Student: The site on this target, a T9SS type A sorting domain-containing protein from Bacteroidales, mixes an aromatic ring, prolines and aliphatic side chains with polar and charged groups. How can a helical minibinder cover the greasy parts while giving the polar ones partners?

The target sequence is: MENQTTTSCFSVFPNPATNNIRIASPVRISKAHIVNTEGQIVKTMIVNDYNLEMNAKNLISGLYILQIYVSSELFIQRIIILN

The starting binder is: SFRRNLEIARELVRKIIENNAPEEVIEMAIESIRSEVRIIRLFMKIHGPSEENERIIRELERLVEILERLLEEKRKQQ

Here is the predicted structure of the unmutated complex.
């Protein structure tokens, strides 16, 4: 786990998050979603980059799922938003 | 840049204080900020030292100290 900035793992900062969520990836990200506990997509960003920042300012405090798309693969991460 | 992450961490600490966040949220925030410090240190090991990044690390560590005090205070009230 240590010294792992070059791994295939995604870096999501911070968690808990407030207004902004920064995502760093070892592979190019094509799209990211924030999904609420009811399965609804509440935020979408289409990108082509190793790093992205999503605005979560208007999201109600609670548990969300961050969906990160790279090529045809989907990775998920639980995130708590504190607003 | 890591300066943006410092700004984001400061906002997180402010929101934790303002919302009187529970212990679990404070603990998550501490780990999140400590993980960021480790990432910055690794970045400097690979790409060379930076006075700006060393200063950012010190600021992030100060935020952890604030959160650790808040966590200790909440535990005493339990």
């Amino acid at each position: 786990m240590e010294n792992q900035t070059t791994t295939s793992c995604f870096s999501v900062f911070p968690n808990p998050a407030t207004n902004n969520i920064r995502i760093a990836s070892p592979v190019r990200i094509s799209k990211a979603h924030i999904v609420n506990t009811e399965g609804q997509i509440v935020k979408t960003m289409i990108v082509n980059d190793y790093n992205l920042e999503m605005n979560a300012k208007n999201l109600i405090s609670g548990l969300y799922i961050l969906q990160i798309y790279v090529s045809s693969e989907l990775f998920i991460q639980r995130i708590i938003i504190l607003n | 840049s890591f300066r943006r992450n410092l700004e984001i961490a400061r906002e997180l600490v402010r929101k934790i204080i303002e919302n009187n966040a529970p212990e679990e949220v404070i603990e998550m925030a501490i780990e999140s900020i400590r993980s960021e410090v480790r990432i910055i240190r690794l970045f400097m090991k690979i790409h060379g030292p930076s006075e700006e990044n060393e200063r950012i690390i010190r600021e992030l560590e100060r935020l952890v100290e604030i959160l650790e005090r808040l966590l200790e205070e909440k535990r005493k009230q339990q």

Tutor: Its first helix runs along target R22, F13, P14, T18 and L82, while its second meets F13, N15, P16 and I80. Every structure and outcome here comes from computation, with no assay behind it.

Student: How does binding shift, if at all, with E65R?

Tutor: It isn't predicted to shift appreciably. Binder position 65, in the third helix, makes no lasting target contact with either charge. The starting design remains the current lead.

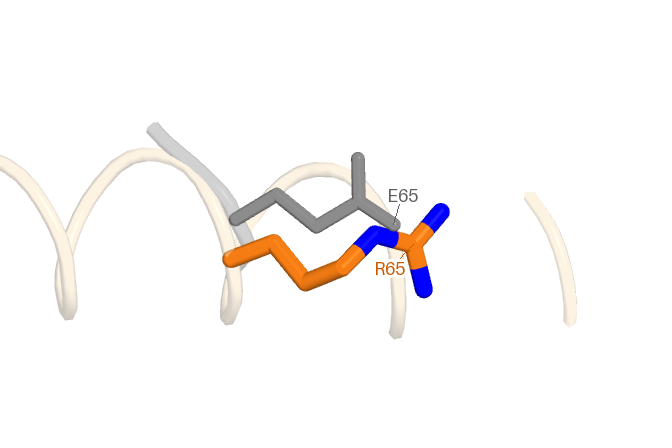
E65R, with no target residue close enough to draw; close-ups show old side chains gray, new ones orange and target residues blue. Here and below, any dashes link polar atoms that lie close in one sampled model; the discussion ignores those that don't recur across predictions.

Student: Is M28A with A29P likely to gain or lose affinity?

Tutor: Likely to lose it, by prediction, and no reliable pose emerges. Binder M28 rests against target N15, P16 and I80, while A29 only grazes the site. Alanine may leave a gap, and proline may distort the second helix.

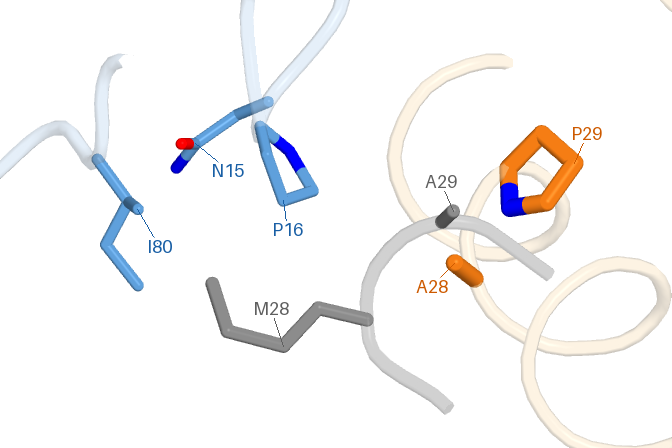
M28A and A29P with target N15, P16 and I80.

Student: Does it bind better with I8Y, E11S, K15I and A29E?

Tutor: No, far worse in the model, with no dependable placement. Binder I8 nestles among target F13, P14, N20 and R22, where tyrosine may be too large. But binder E11 also hydrogen-bonds to target N19, and K15 lies against target T18 and L82, so blame is unclear.

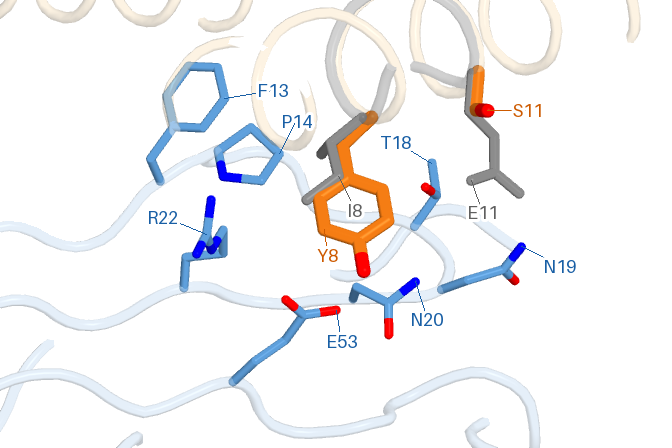
I8Y and E11S, laid onto the earlier pose, with target F13, P14, N19 and R22.

Student: Is I16L with E36Q favourable or unfavourable?

Tutor: Unfavourable, as computed. Binder position 16 loses its faint touch on target L82, while Q36 still meets F13. The pose shifts, gaining contacts with target N51 but pulling binder L12 off P16 and T18, which may be the cost.

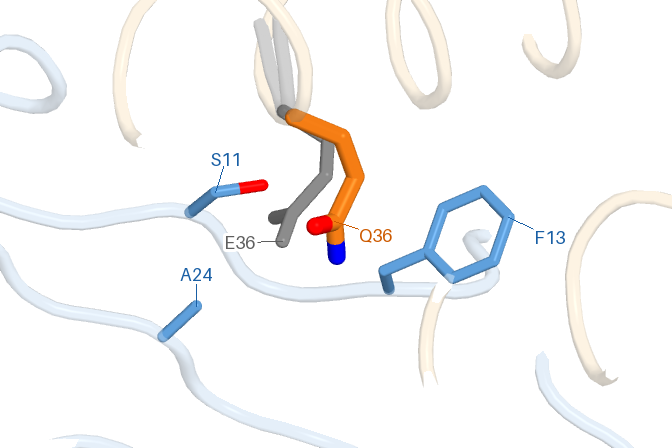
E36Q, with the old binder laid onto the new pose, near target S11, F13 and A24.

Student: Which way does affinity move with N5M and A29F?

Tutor: Downward, the model predicts, leaving the pose uncertain. Binder N5 touches target F13 and hydrogen-bonds to R22, a bond methionine is poorly suited to replace. Phenylalanine at 29 could also crowd target N15 and P16.

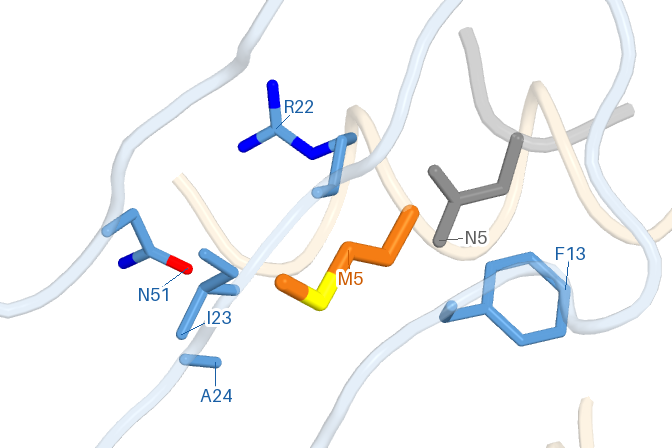
N5M with target F13, R22 and N51.

Student: Briefly: E11H, V25Y, I33L and E36M, and binding?

Tutor: They greatly impair predicted binding, and no trustworthy pose remains. These positions face target N19, P16 and F13. Tyrosine may overfill the space binder V25 occupies against P16, but no change is isolated.

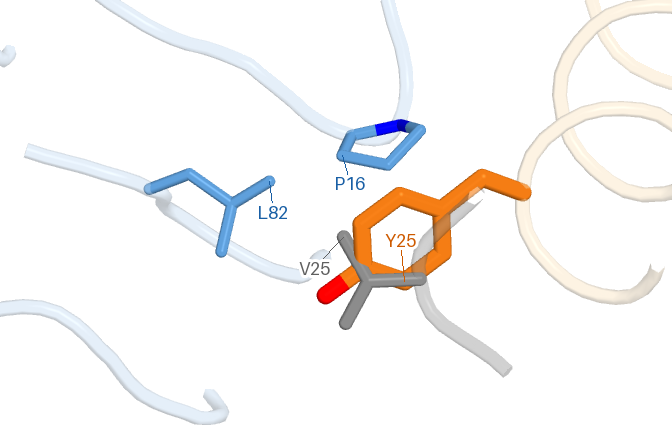
V25Y with target P16 and L82.

Student: How does binding shift with N5F?

Tutor: Sharply downward in the prediction, without a credible pose. Phenylalanine might seem a natural partner for target F13, but it adds bulk and cannot accept R22's hydrogen bond. I infer that this spot prefers a polar acceptor.

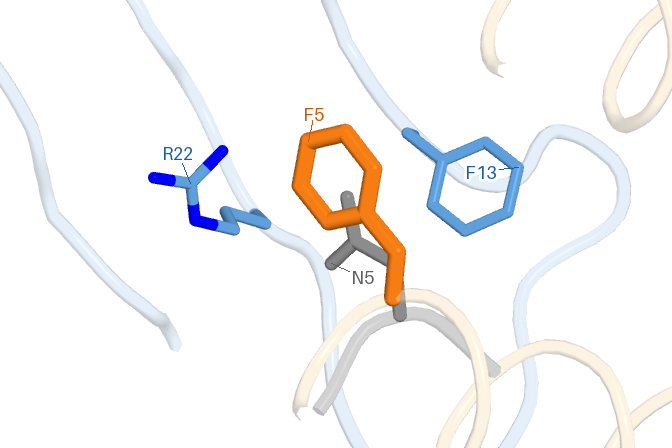
N5F with target F13 and R22.

Student: Would E11S alone gain or lose affinity?

Tutor: It is expected to lose. Glutamate reaches target N19 to form a hydrogen bond, whereas the shorter serine only brushes T18 and N19. Reach probably matters here.

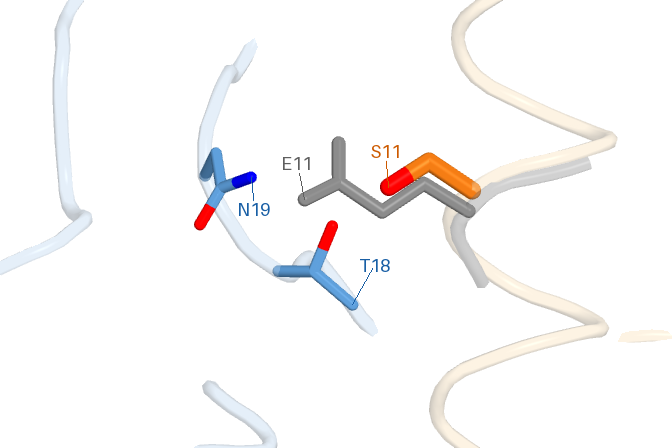
E11S with target T18 and N19.

Student: Is binding better with R4Q and K15R?

Tutor: No, it is modelled as worse, with the placement in doubt. Binder R4 lies against target R22 and forms a salt bridge with E53, which neutral glutamine cannot do. Arginine at 15 might also fit poorly beside target T18 and L82.

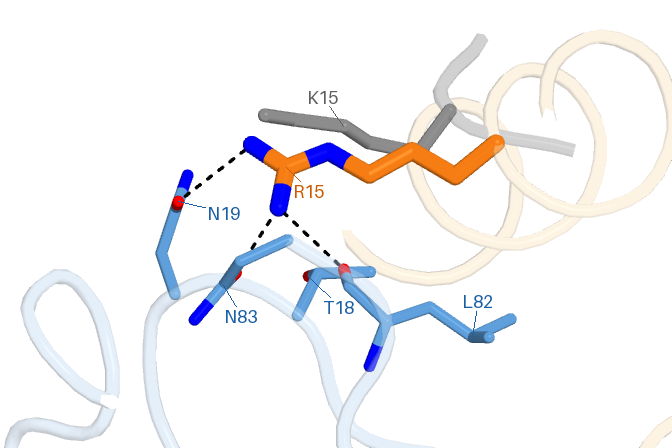
K15R with target T18, N19, L82 and N83.

Student: Is N19F with L42T favourable?

Tutor: Favourable, by prediction, and this becomes the current lead. Binder N19 touches only target L82, while phenylalanine covers N83 too, and binder E11 gains contact with target T18. Position 42 stays off the interface, so the broader ring is the likelier, though unproven, cause.

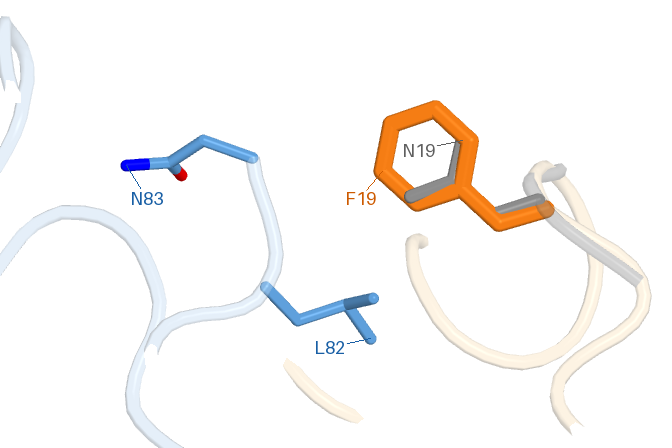
N19F with target L82 and N83.

Student: Where does affinity go with N5D and K15F?

Tutor: Far downward, as computed, and no convincing pose is found. Aspartate could in principle pair with target R22, though its short side chain restricts the geometry. Phenylalanine forfeits binder K15's hydrogen bond to target N83. Either could be responsible.

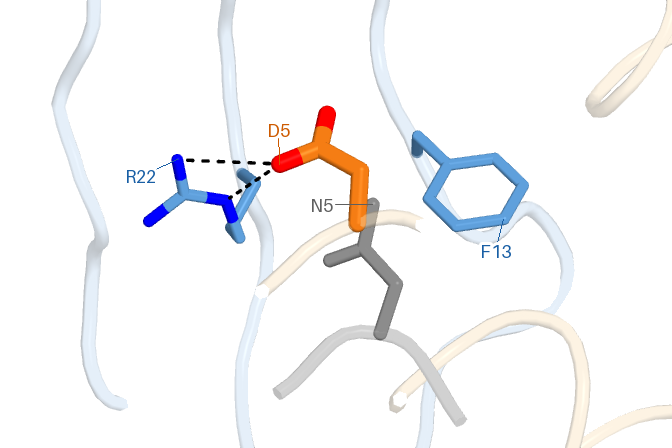
N5D with target F13 and R22.

Student: Briefly: F19N with M28L?

Tutor: It impairs modelled binding. Restoring asparagine gives up contact with target N83, and leucine keeps P16 but loses N15 and I80. Methionine's longer, flexible chain seems better at spanning that patch, although the reversal could explain the drop too.

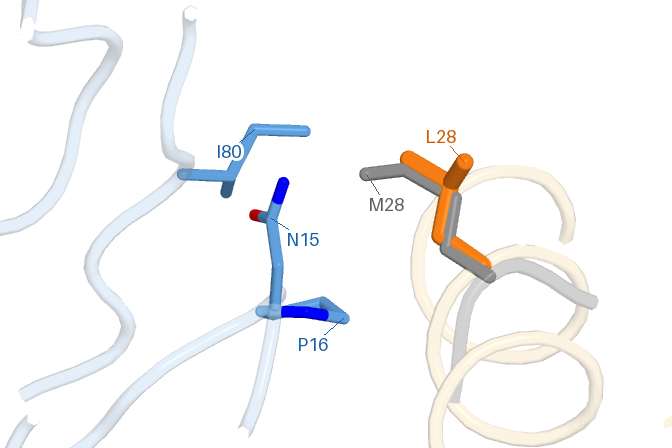
M28L with target N15, P16 and I80.

Student: Does binding shift with I8L and E11W?

Tutor: It shifts steeply downward in the model. Leucine keeps target P14 and R22 but leaves F13. Tryptophan still touches target N19, yet loses the hydrogen bond and the T18 contact. This step cannot separate the two.

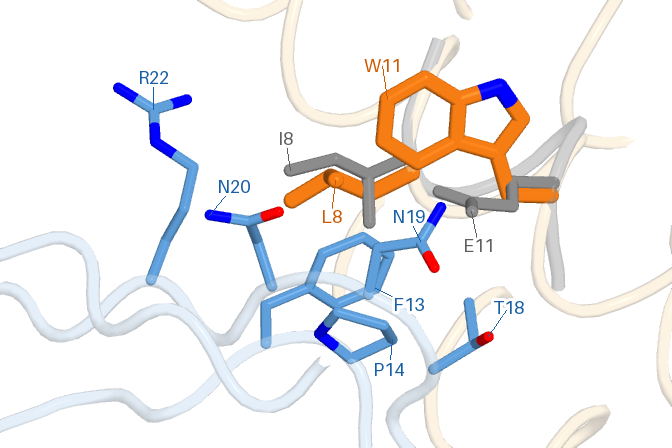
I8L and E11W with target F13, P14, T18, N19 and R22.

Student: Is I8L alone likely to gain or lose affinity?

Tutor: It is predicted to gain, and joins the current lead. That points to tryptophan as the previous step's problem. Leucine again touches target P14 and R22 without F13, and binder E11 and L12 lose some packing, so the contacts don't explain the gain. Leucine's greater preference for helices might contribute.

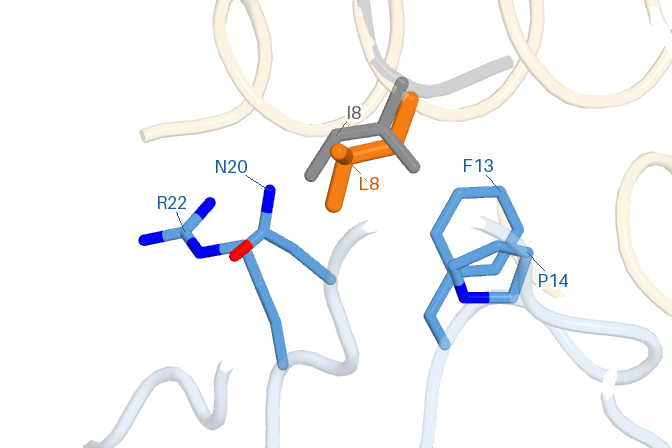
I8L with target F13, P14, N20 and R22.

Student: Does it bind better with R4K and I39H?

Tutor: No, worse, the prediction says. Lysine preserves both the target R22 contact and the E53 salt bridge. Histidine loses a slight touch on target S11, and binder K15's hydrogen bond to N83 disappears. Keeping the charge is no guarantee, but the cause is unclear.

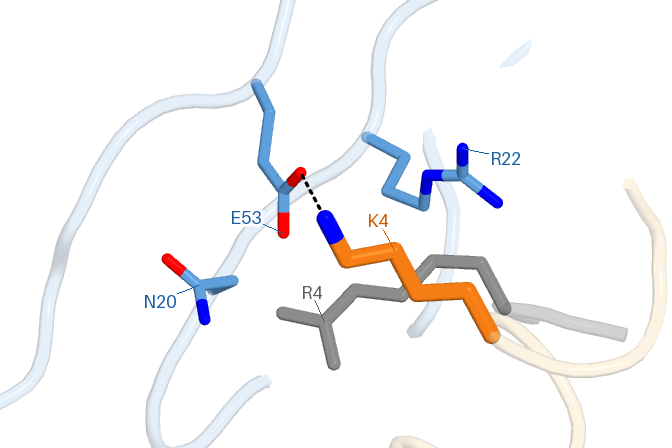
R4K with target N20, R22 and E53.

Student: Favourable or unfavourable: F19K with V25I?

Tutor: Favourable in the model, and both enter the current lead. Lysine trades the ring's packing for a hydrogen bond to target N83's backbone, while binder K15 loses its own bond to that residue. Isoleucine keeps the P16 contact and may cover that nonpolar ring more fully. Neither earns sole credit.

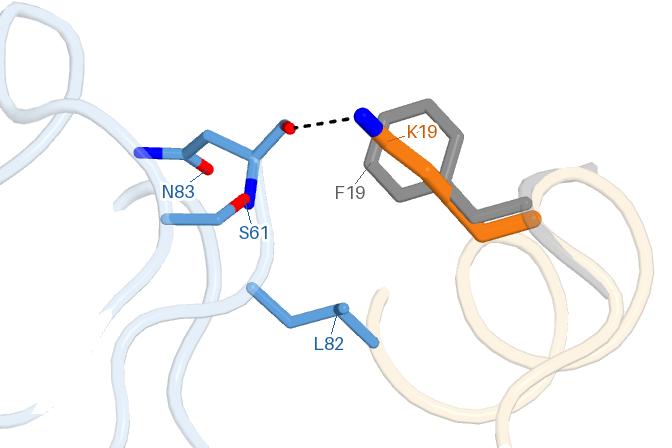
F19K with target S61, L82 and N83.

Student: Which direction does affinity take with L8M and K15A?

Tutor: Predicted affinity stays about where it is, so the current lead stands. Methionine adds target N20 and I21 to P14 and R22, while alanine keeps L82 but gives up T18 and N83. Gains and losses may cancel.

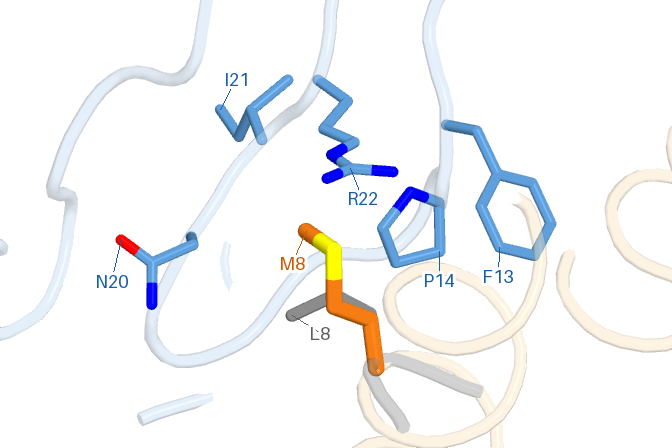
L8M with target P14, N20, I21 and R22.

Student: Briefly: E11L, K15L, S32A and I33T?

Tutor: They severely impair computed binding, with no reliable pose. Binder E11's hydrogen bond to target N19 and S32's to the N15 backbone both become impossible, and threonine offers target F13 less nonpolar surface than I33. Leucine at 15 also removes a charge, so several losses may add up.

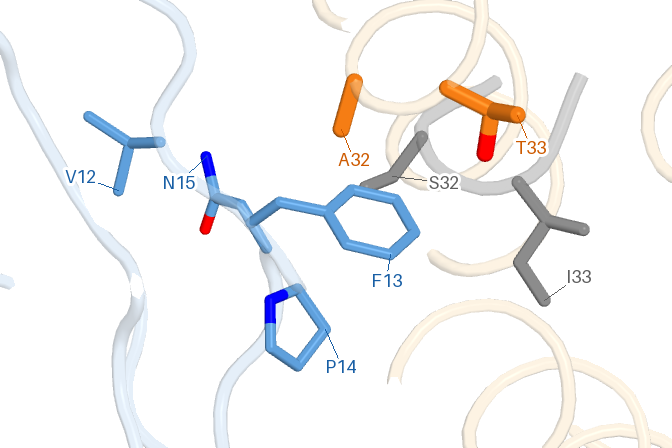
S32A and I33T with target F13, P14 and N15.

Student: How does binding shift with F2Y, N5E, E23I and S35R?

Tutor: Upward, by prediction, making this the current lead. Binder E5 keeps target F13 and turns the hydrogen bond with R22 into a salt bridge, although binder S1 and E11 lose their hydrogen bonds. The other changed positions make no lasting target contact, so glutamate is the plausible driver, though it isn't isolated.

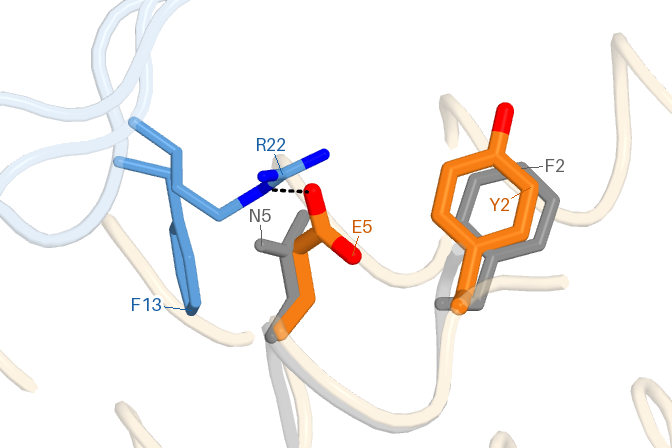
N5E and F2Y with target F13 and R22.

Student: Which design is best overall?

Tutor: That one, carrying F2Y, N5E, I8L, F19K, E23I, V25I, S35R and L42T. Its modelled interface is confident, and it is predicted to bind far better than the start.

Its sequence is: SYRRELELARELVRKIIEKNAPIEIIEMAIESIRREVRIIRTFMKIHGPSEENERIIRELERLVEILERLLEEKRKQQ

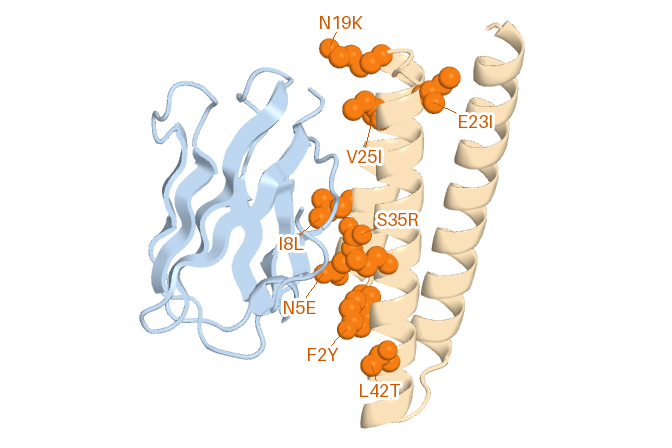
The final complex, with the target pale blue, the binder pale orange and side chains that differ from the start as orange spheres.

Student: So what does this target want?

Tutor: The predictions favor a nonpolar middle with polar partners around it. Binder L8, L12, I25 and M28 cover target P14, P16 and I80, while A9, I33 and E36 meet F13. At one end, binder R4 pairs with target E53 and E5 with R22. At the other, K19 bonds to target N83's backbone beside K15, though phenylalanine at 19 and alanine at 15 also appear in designs that hold up. Binder S32 supplies a hydroxyl for target N15's backbone.

The predictions argue against phenylalanine at 5 and serine or tryptophan at 11, where glutamate fares best even though its hydrogen bond eventually lapses. More tentatively, since these changes come in groups, they discourage replacing R4 or S32, shortening M28, and putting tyrosine at 8 or 25.